# Side-chain replacements in a minibinder against a PaaI family thioesterase

The target is a thioesterase of the PaaI family, with this sequence: MADDKVTLVRQFIEGMPHSRALDLRVEYLEDGVSEISMPYDPKLVGDPATGVIHGGAVSALMDTSGGAAVMSHPTDSLGTATLDLRIDYMRPATPGQRITARAECYHVTRSIAFVRAVATDEDRDRPVATATGAFTLERPKKSEDQA

The starting design is a 66-residue minibinder: SDEEIARRAKRVAERQGEPVARVYAAAMKVGKRNGYSLRDSLRFALRMMRMMVFDEEIEHLLELVQ

In silico complex, binder last:
């Protein structure tokens, strides 16, 4: 994939207010694969008794990672939006640990990209959540004849 | 004209600071390299800028390139 597109997607992800609110960090981005991480923030706690992060924060992280994977895929898409994302929450993330979502765009049609993602805390062998989903692809009209 | 829209888009991107200006420049470069029309490149860049900052000029310019 061209270095310009990866640079663009990283700058875009880092610049979104949503990403800044969660302090998201792009760890890896290339060829339809993304890794994005989120630090532990007490304001995101869903269960005060345990300190466990709300599942909604994990969902947001996985959705952002999925979109980033789609945007980094070697396609000529102008943009993407989530159609669906099915998340299975498997265990609570350990409080205090950074959570990483790795997403892969594994199949692309003309108008739809399919992703799978896994969120982990520092125990990389035990998923916190897994996801599958679909994202739209808006493709440009070429400035010349199409084949 | 789409050229006027491009000049206005660049101006608003620069007004919003270097992060937005870099995204605008990069998005326009990606669009040109992939053979997008000027209008499609502008739509691409403006949509990305819209997700980074709120600015009424960005919304207005998006309406012009839809």
């Amino acid at each position: 994939m061209a270095d310009d597109k990866v640079t663009l997607v990283r700058q875009f992800i880092e610049g979104m207010p949503h990403s800044r609110a969660l302090d998201l960090r792009v760890e890896y981005l290339e060829d339809g694969v993304s890794e994005i991480s989120m630090p532990y923030d007490p304001k995101l706690v869903g269960d005060p008794a345990t300190g466990v992060i709300h599942g909604g924060a994990v969902s947001a992280l996985m959705d952002t990672s999925g979109g980033a994977a789609v945007m980094s895929h070697p396609t000529d898409s102008l943009g993407t939006a989530t159609l669906d994302l099915r998340i299975d929450y498997m265990r609570p993330a350990t409080p205090g640990q950074r959570i990483t979502a790795r997403a892969e765009c594994y199949h692309v049609t003309r108008s739809i990209a399919f992703v799978r993602a896994v969120a982990t805390d520092e125990d990389r062998d035990r998923p916190v959540a897994t996801a599958t989903g679909a994202f739209t692809l808006e493709r440009p009209k070429k400035s010349e004849d199409q084949a | 004209s789409d050229e006027e829209i491009a000049r206005r888009a660049k101006r608003v991107a620069e007004r919003q600071g270097e992060p937005v200006a870099r995204v605008y420049a990069a998005a326009m470069k990606v669009g040109k390299r992939n053979g997008y029309s000027l209008r499609d490149s502008l739509r691409f860049a403006l949509r990305m800028m819209r997700m980074m900052v709120f600015d009424e000029e960005i919304e207005h310019l998006l309406e012009l390139v839809q």

The site on the target combines a helical stretch, including Asp4, Leu8, Gln11 and Phe12, with loop residues around Leu78 and Glu138. The binder faces it with helix 2, helix 3 and the loop between them. All structures and binding outcomes here are computed, not measured. Each variant is made from, and compared with, the best design so far, called the parent sequence.

1. What does M48T do in helix 3, where the binder's Met48 rests against target Leu8 and Phe12? Predicted binding is weaker, and the methionine stays. The variant cannot be placed reliably on the target, but short, polar threonine probably covers these hydrophobic residues less well.

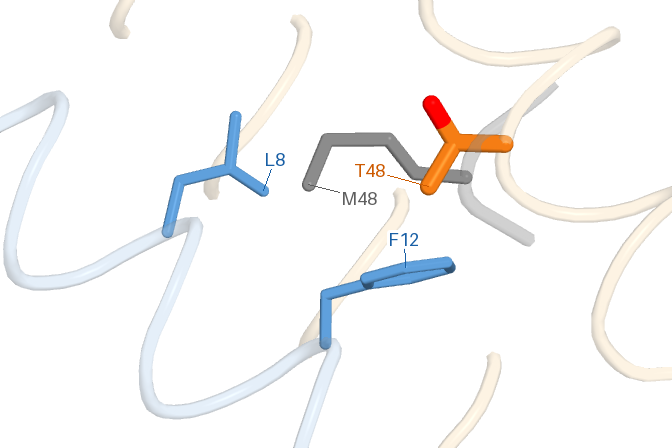
M48T beside target Leu8 and Phe12, with the old side chain in gray, the new one in orange and target residues in blue. Each close-up shows one of several predicted models, with close polar atoms joined by dashes; only those that persist from model to model count as bonds in the text.

2. How does V23G fare, given that Val23 in binder helix 2 touches target Gln11? The replacement is predicted to be harmful and is dropped. No dependable structure emerges, though glycine removes the contacting side chain and may also destabilize the helix.

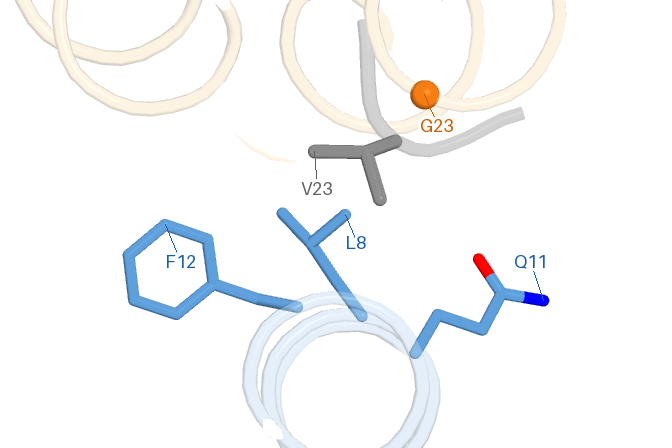
V23G with target Leu8, Gln11 and Phe12.

3. What follows from A27L, at a helix 2 alanine that lies against target Leu8? This variant is expected to be a weaker binder, so Ala27 remains. Its position on the target is uncertain, but leucine may need more room than the spot offers.

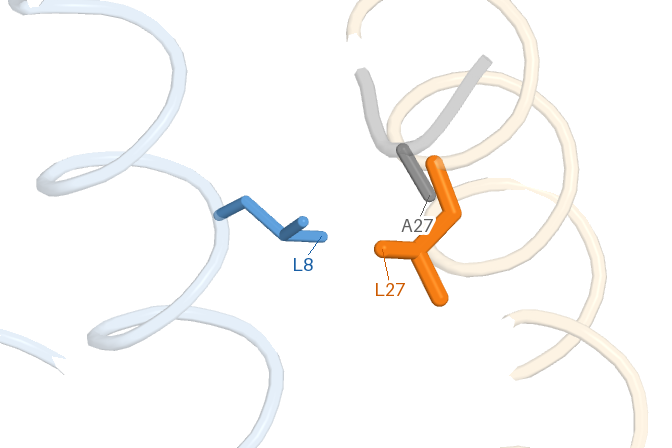
A27L next to target Leu8.

4. Does M51V matter, where Met51 in binder helix 3 meets target Phe12 and Met16? It is predicted to be harmless but brings no gain, and the parent sequence stands. The model gives no trustworthy arrangement of this complex, so contacts cannot explain the tolerance.

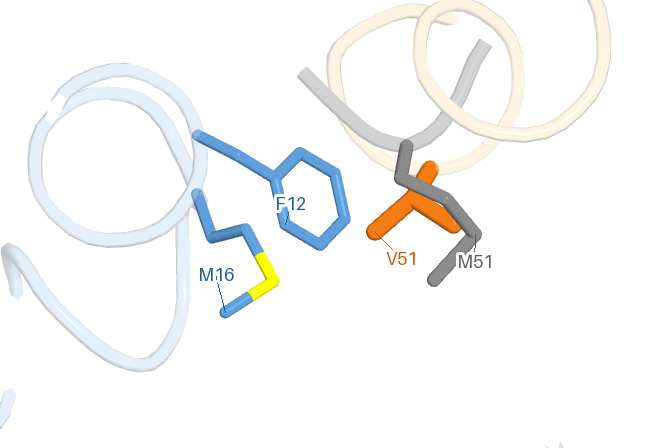
M51V with target Phe12 and Met16.

5. What about G35P, at a binder loop glycine that only grazes target Lys142 and Ser143? By the model, the variant is less likely to bind, and it is set aside. Its contacts are unresolved. Proline may forbid a backbone shape that glycine allows between the helices.

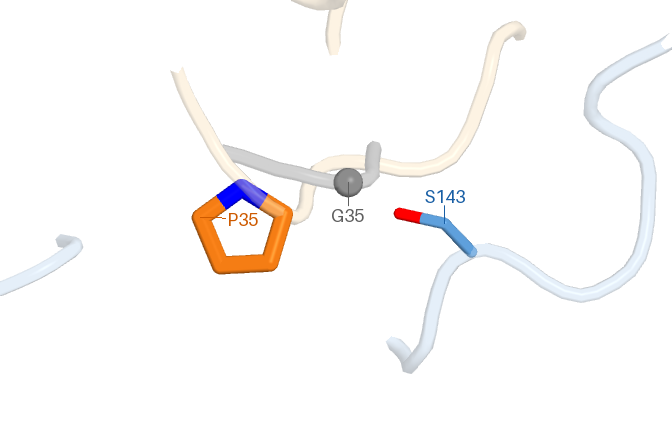
G35P near target Ser143.

6. How does A27F affect the spot where the binder's Ala27 meets target Leu8? The variant is predicted to bind more weakly, and alanine is kept. There is no reliable structure to inspect, but the leucine and phenylalanine results together suggest a space too tight for large side chains.

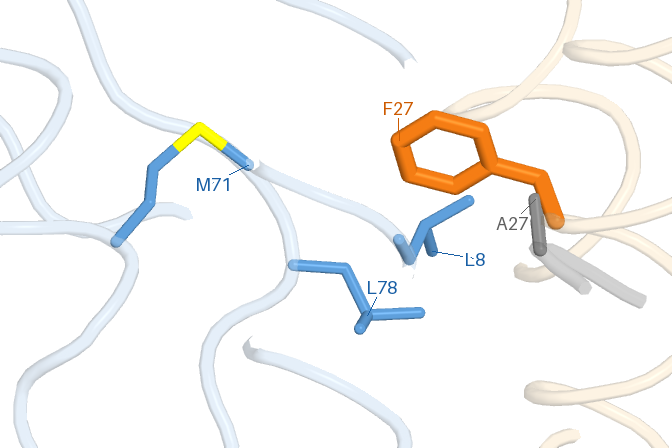
A27F with target Leu8, Met71 and Leu78.

7. What comes of D40E in helix 3, where the binder's Asp40 touches target Leu78 and hydrogen-bonds to the backbone of target Lys141? Predicted binding is about the same, leaving the parent sequence unchanged. Glu40 lies against target Pro140 and Lys141, without the hydrogen bond and close to the like charge of target Glu138. The new packing may offset these costs.

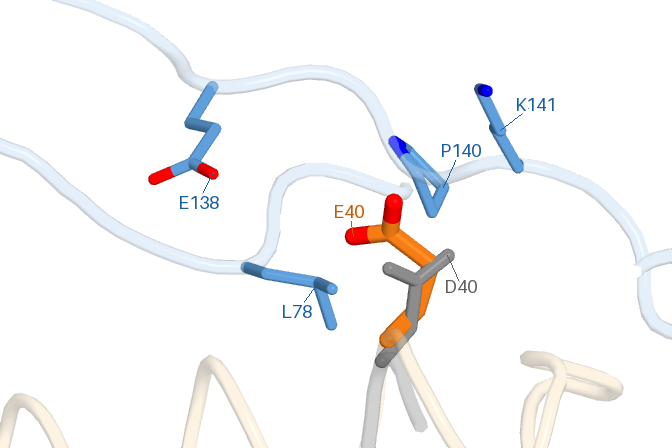
D40E among target Leu78, Glu138, Pro140 and Lys141.

8. What is the effect of R47N, which replaces a helix 3 arginine that forms a salt bridge with target Glu138? Predicted binding is far stronger, and this variant becomes the parent sequence. Asn47 hydrogen-bonds to target Glu138 and the backbone of target Leu78, and touches target Gly79. The binder shifts: its Val30 reaches target Lys5, and its Tyr36 gains hydrogen bonds to target Lys5 and Asp76. Its Val23, Ala27 and Met52 lose contact with target Gln11, Leu8 and Gly15, respectively. The short amide probably lets helix 3 settle against the target loop while keeping a polar link to the glutamate.

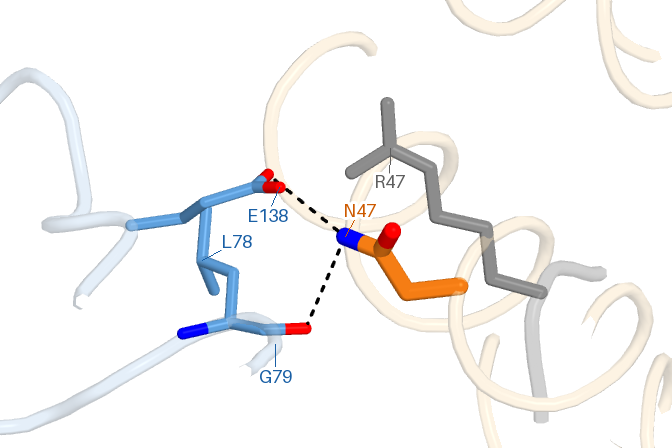
R47N with target Leu78, Gly79 and Glu138.

9. How does F44W turn out, where Phe44 in binder helix 3 now contacts target Lys5, Leu8 and Leu78? The variant is expected to be a weaker binder and is not kept. Trp44 still touches both leucines and hydrogen-bonds to the backbone of target Ser77, while binder Met52 regains target Gly15. However, binder Val30 leaves target Leu8, and binder Tyr36 and Arg43 lose hydrogen bonds to target Lys5 and the target Arg139 backbone, respectively. The larger ring seems to disturb the surrounding fit.

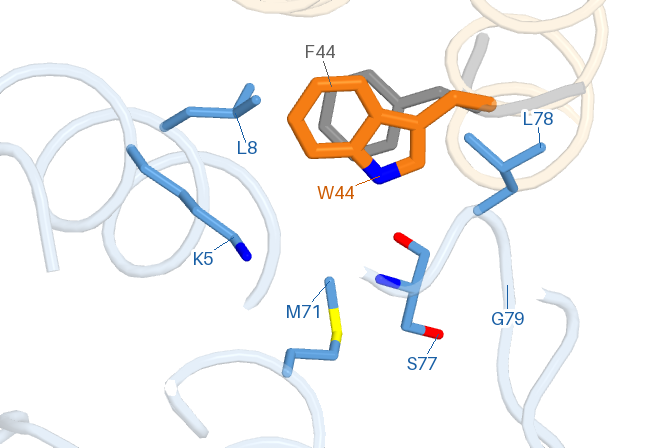
F44W surrounded by target Lys5, Leu8, Met71, Ser77, Leu78 and Gly79.

10. What does A26W do at a helix 2 alanine that sits against target Leu8? This variant is predicted to bind far more weakly and is discarded. Trp26 spreads over target Asp4, Thr7 and Leu8, and the binder moves. Its Arg22 gains a hydrogen bond to target Gln11, but its Val30 leaves target Lys5, and its Tyr36 loses the hydrogen bonds to target Lys5 and Asp76. The bulky ring probably levers the binder out of a better position.

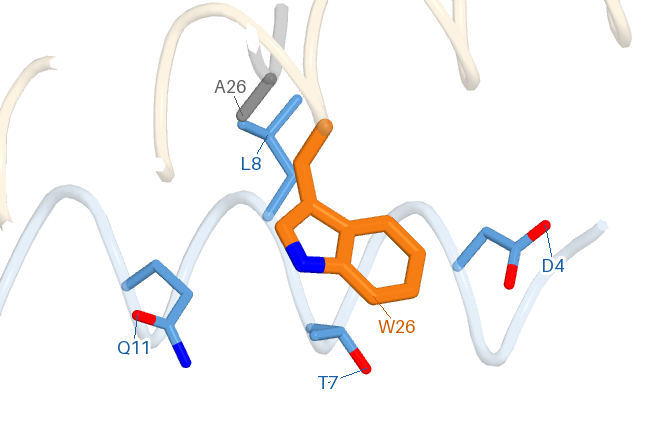
A26W with target Asp4, Thr7, Leu8 and Gln11.

11. What does A26T do at that same alanine beside target Leu8? The replacement is predicted to be helpful and joins R47N in the parent sequence. Thr26 keeps the leucine contact and hydrogen-bonds to target Gln11. Binder Val23, Ala27 and Met52 return to target Gln11, Leu8 and Gly15, although binder Val30 and Tyr36 let go of target Lys5, and binder Arg43 of the target Arg139 backbone. Threonine appears small enough to fit where tryptophan does not, while offering a hydroxyl that alanine lacks.

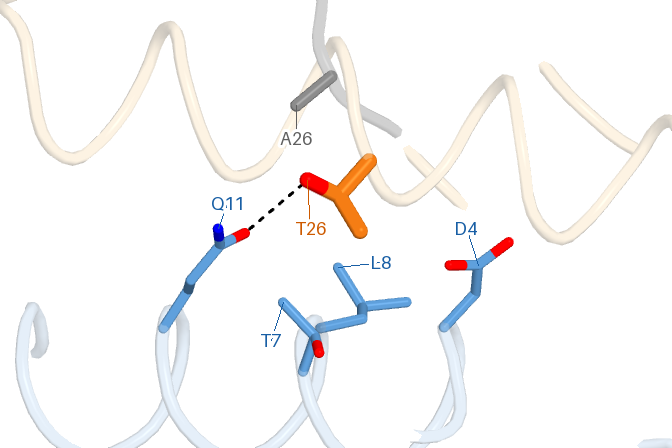
A26T with target Asp4, Thr7, Leu8 and Gln11.

12. How does M52S fare, where Met52 in binder helix 3 covers target Phe12 and Gly15? By the model, this variant is far less likely to bind, so methionine stays. Ser52 only brushes target Phe12, Met16 and Pro17. Binder Val30 and Phe44 pick up target Lys5, but binder Val23 and Thr26 lose their links to target Gln11, and binder Ala27 leaves target Leu8. A long hydrophobic side chain likely anchors this end of the interface.

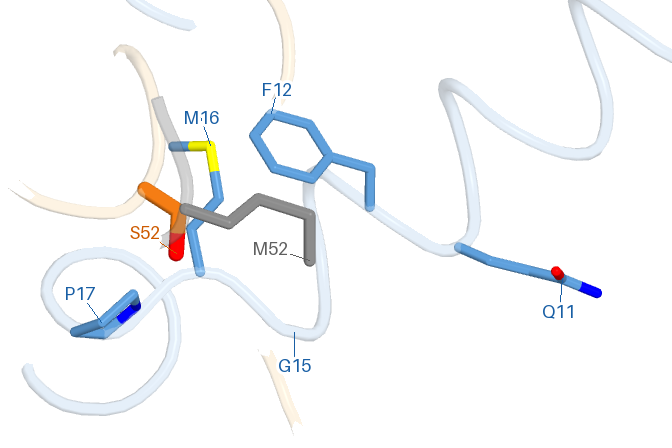
M52S near target Gln11, Phe12, Gly15, Met16 and Pro17.

13. What follows from N47V, given that the binder's Asn47 hydrogen-bonds to target Glu138 and the target Leu78 backbone? Predicted binding is far weaker, and asparagine is retained. Val47 scarcely reaches the glutamate, binder Tyr36 loses its hydrogen bond and packing with target Asp76, and binder Asp40 parts from target Leu78. Taken with arginine, this suggests that the position needs hydrogen-bonding ability as well as compactness.

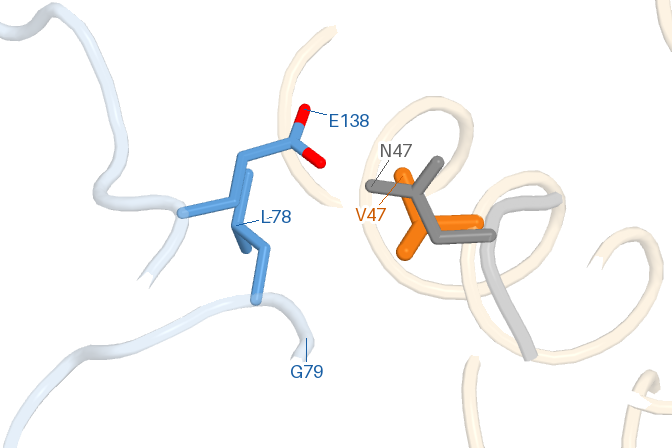
N47V with target Leu78, Gly79 and Glu138.

14. What is the effect of F44L, where the binder's Phe44 lies against target Leu8 and Leu78? The variant is predicted to bind more tightly and becomes the parent sequence. Leu44 touches the same leucines, while binder Lys29 gains packing against target Asp4 and binder Val23 loses a contact with target Phe12. These small changes do not clearly explain the gain. Since leucine ranks above phenylalanine and tryptophan below it, less bulk may suit this space.

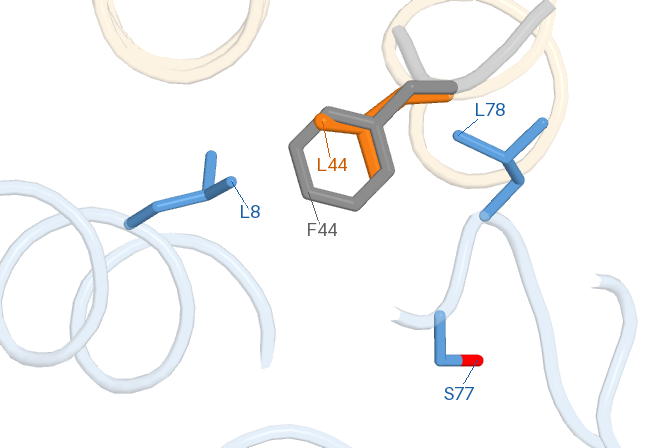
F44L beside target Leu8, Ser77 and Leu78.

15. Does R33K matter, where Arg33 in binder helix 2 leans on target Asp4 and forms a salt bridge with it? Predicted binding is essentially unchanged, and arginine stays. Lys33 makes the same contacts, so either positive side chain seems to serve.

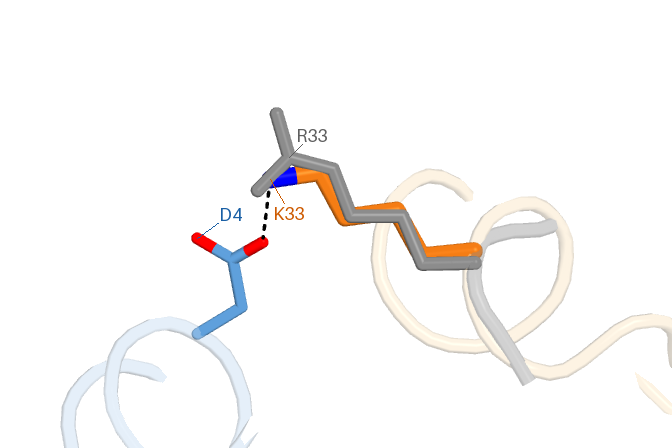
R33K next to target Asp4.

16. What comes of V30A, at a helix 2 valine that touches target Asp4 and Leu8? The variant is expected to be a far weaker binder and is not adopted. Ala30 reaches only the aspartate, and binder Lys29 loses its packing and salt bridge there. Binder Val23 regains target Phe12, but binder Arg43 comes near the like charge of target Lys141. Valine's branches probably both cover target Leu8 and hold helix 2 in place.

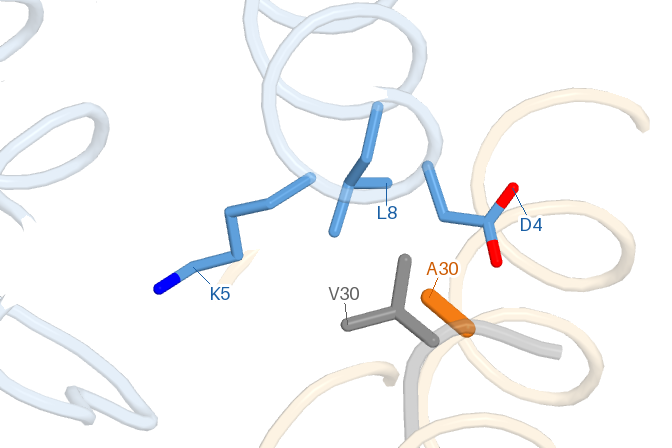
V30A with target Asp4, Lys5 and Leu8.

The best design overall carries A26T, F44L and R47N. Its interface is modelled with confidence, and it is predicted to bind far more tightly than the starting design.

Its sequence is: SDEEIARRAKRVAERQGEPVARVYATAMKVGKRNGYSLRDSLRLALNMMRMMVFDEEIEHLLELVQ

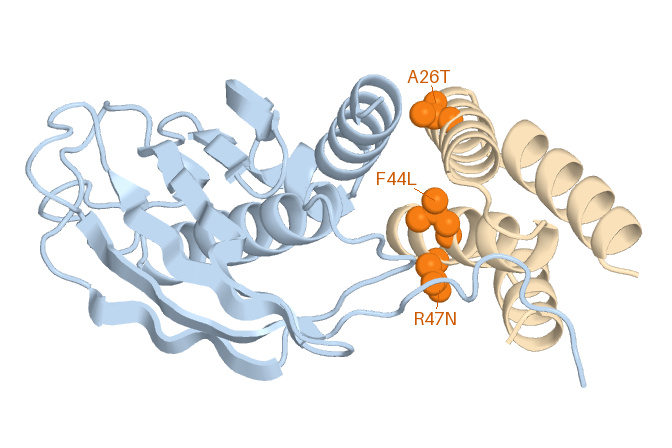
The whole final complex, with the target in pale blue, the binder in pale orange and the side chains that differ from the start as orange spheres.

The predictions favor a binder that covers target Leu8, Phe12 and Leu78 with hydrophobic side chains of well-matched size. On the binder, that means small Ala27, branched Val30, medium-sized Leu44 and long Met48 and Met52, with Val23 alongside against target Gln11.

Around this core, they favor compact hydrogen-bonding residues: binder Asn47 for target Glu138 and the target Leu78 backbone, and binder Thr26 for target Gln11. In the final model, the binder's positive Lys29 and Arg33 pair with target Asp4, its Arg43 pairs with target Glu138, and its Tyr36 and Asp40 hold the target loops, although positions 29, 36 and 43 are untested. The binder appears to tolerate lysine at 33, glutamate at 40 and, with less structural support, valine at 51.

The predictions argue against bulky residues at binder positions 26 and 27, tryptophan at 44, proline at 35 and nonpolar valine at 47. They also disfavor trimming the valines at 23 and 30, or exchanging the methionines at 48 and 52 for short polar side chains.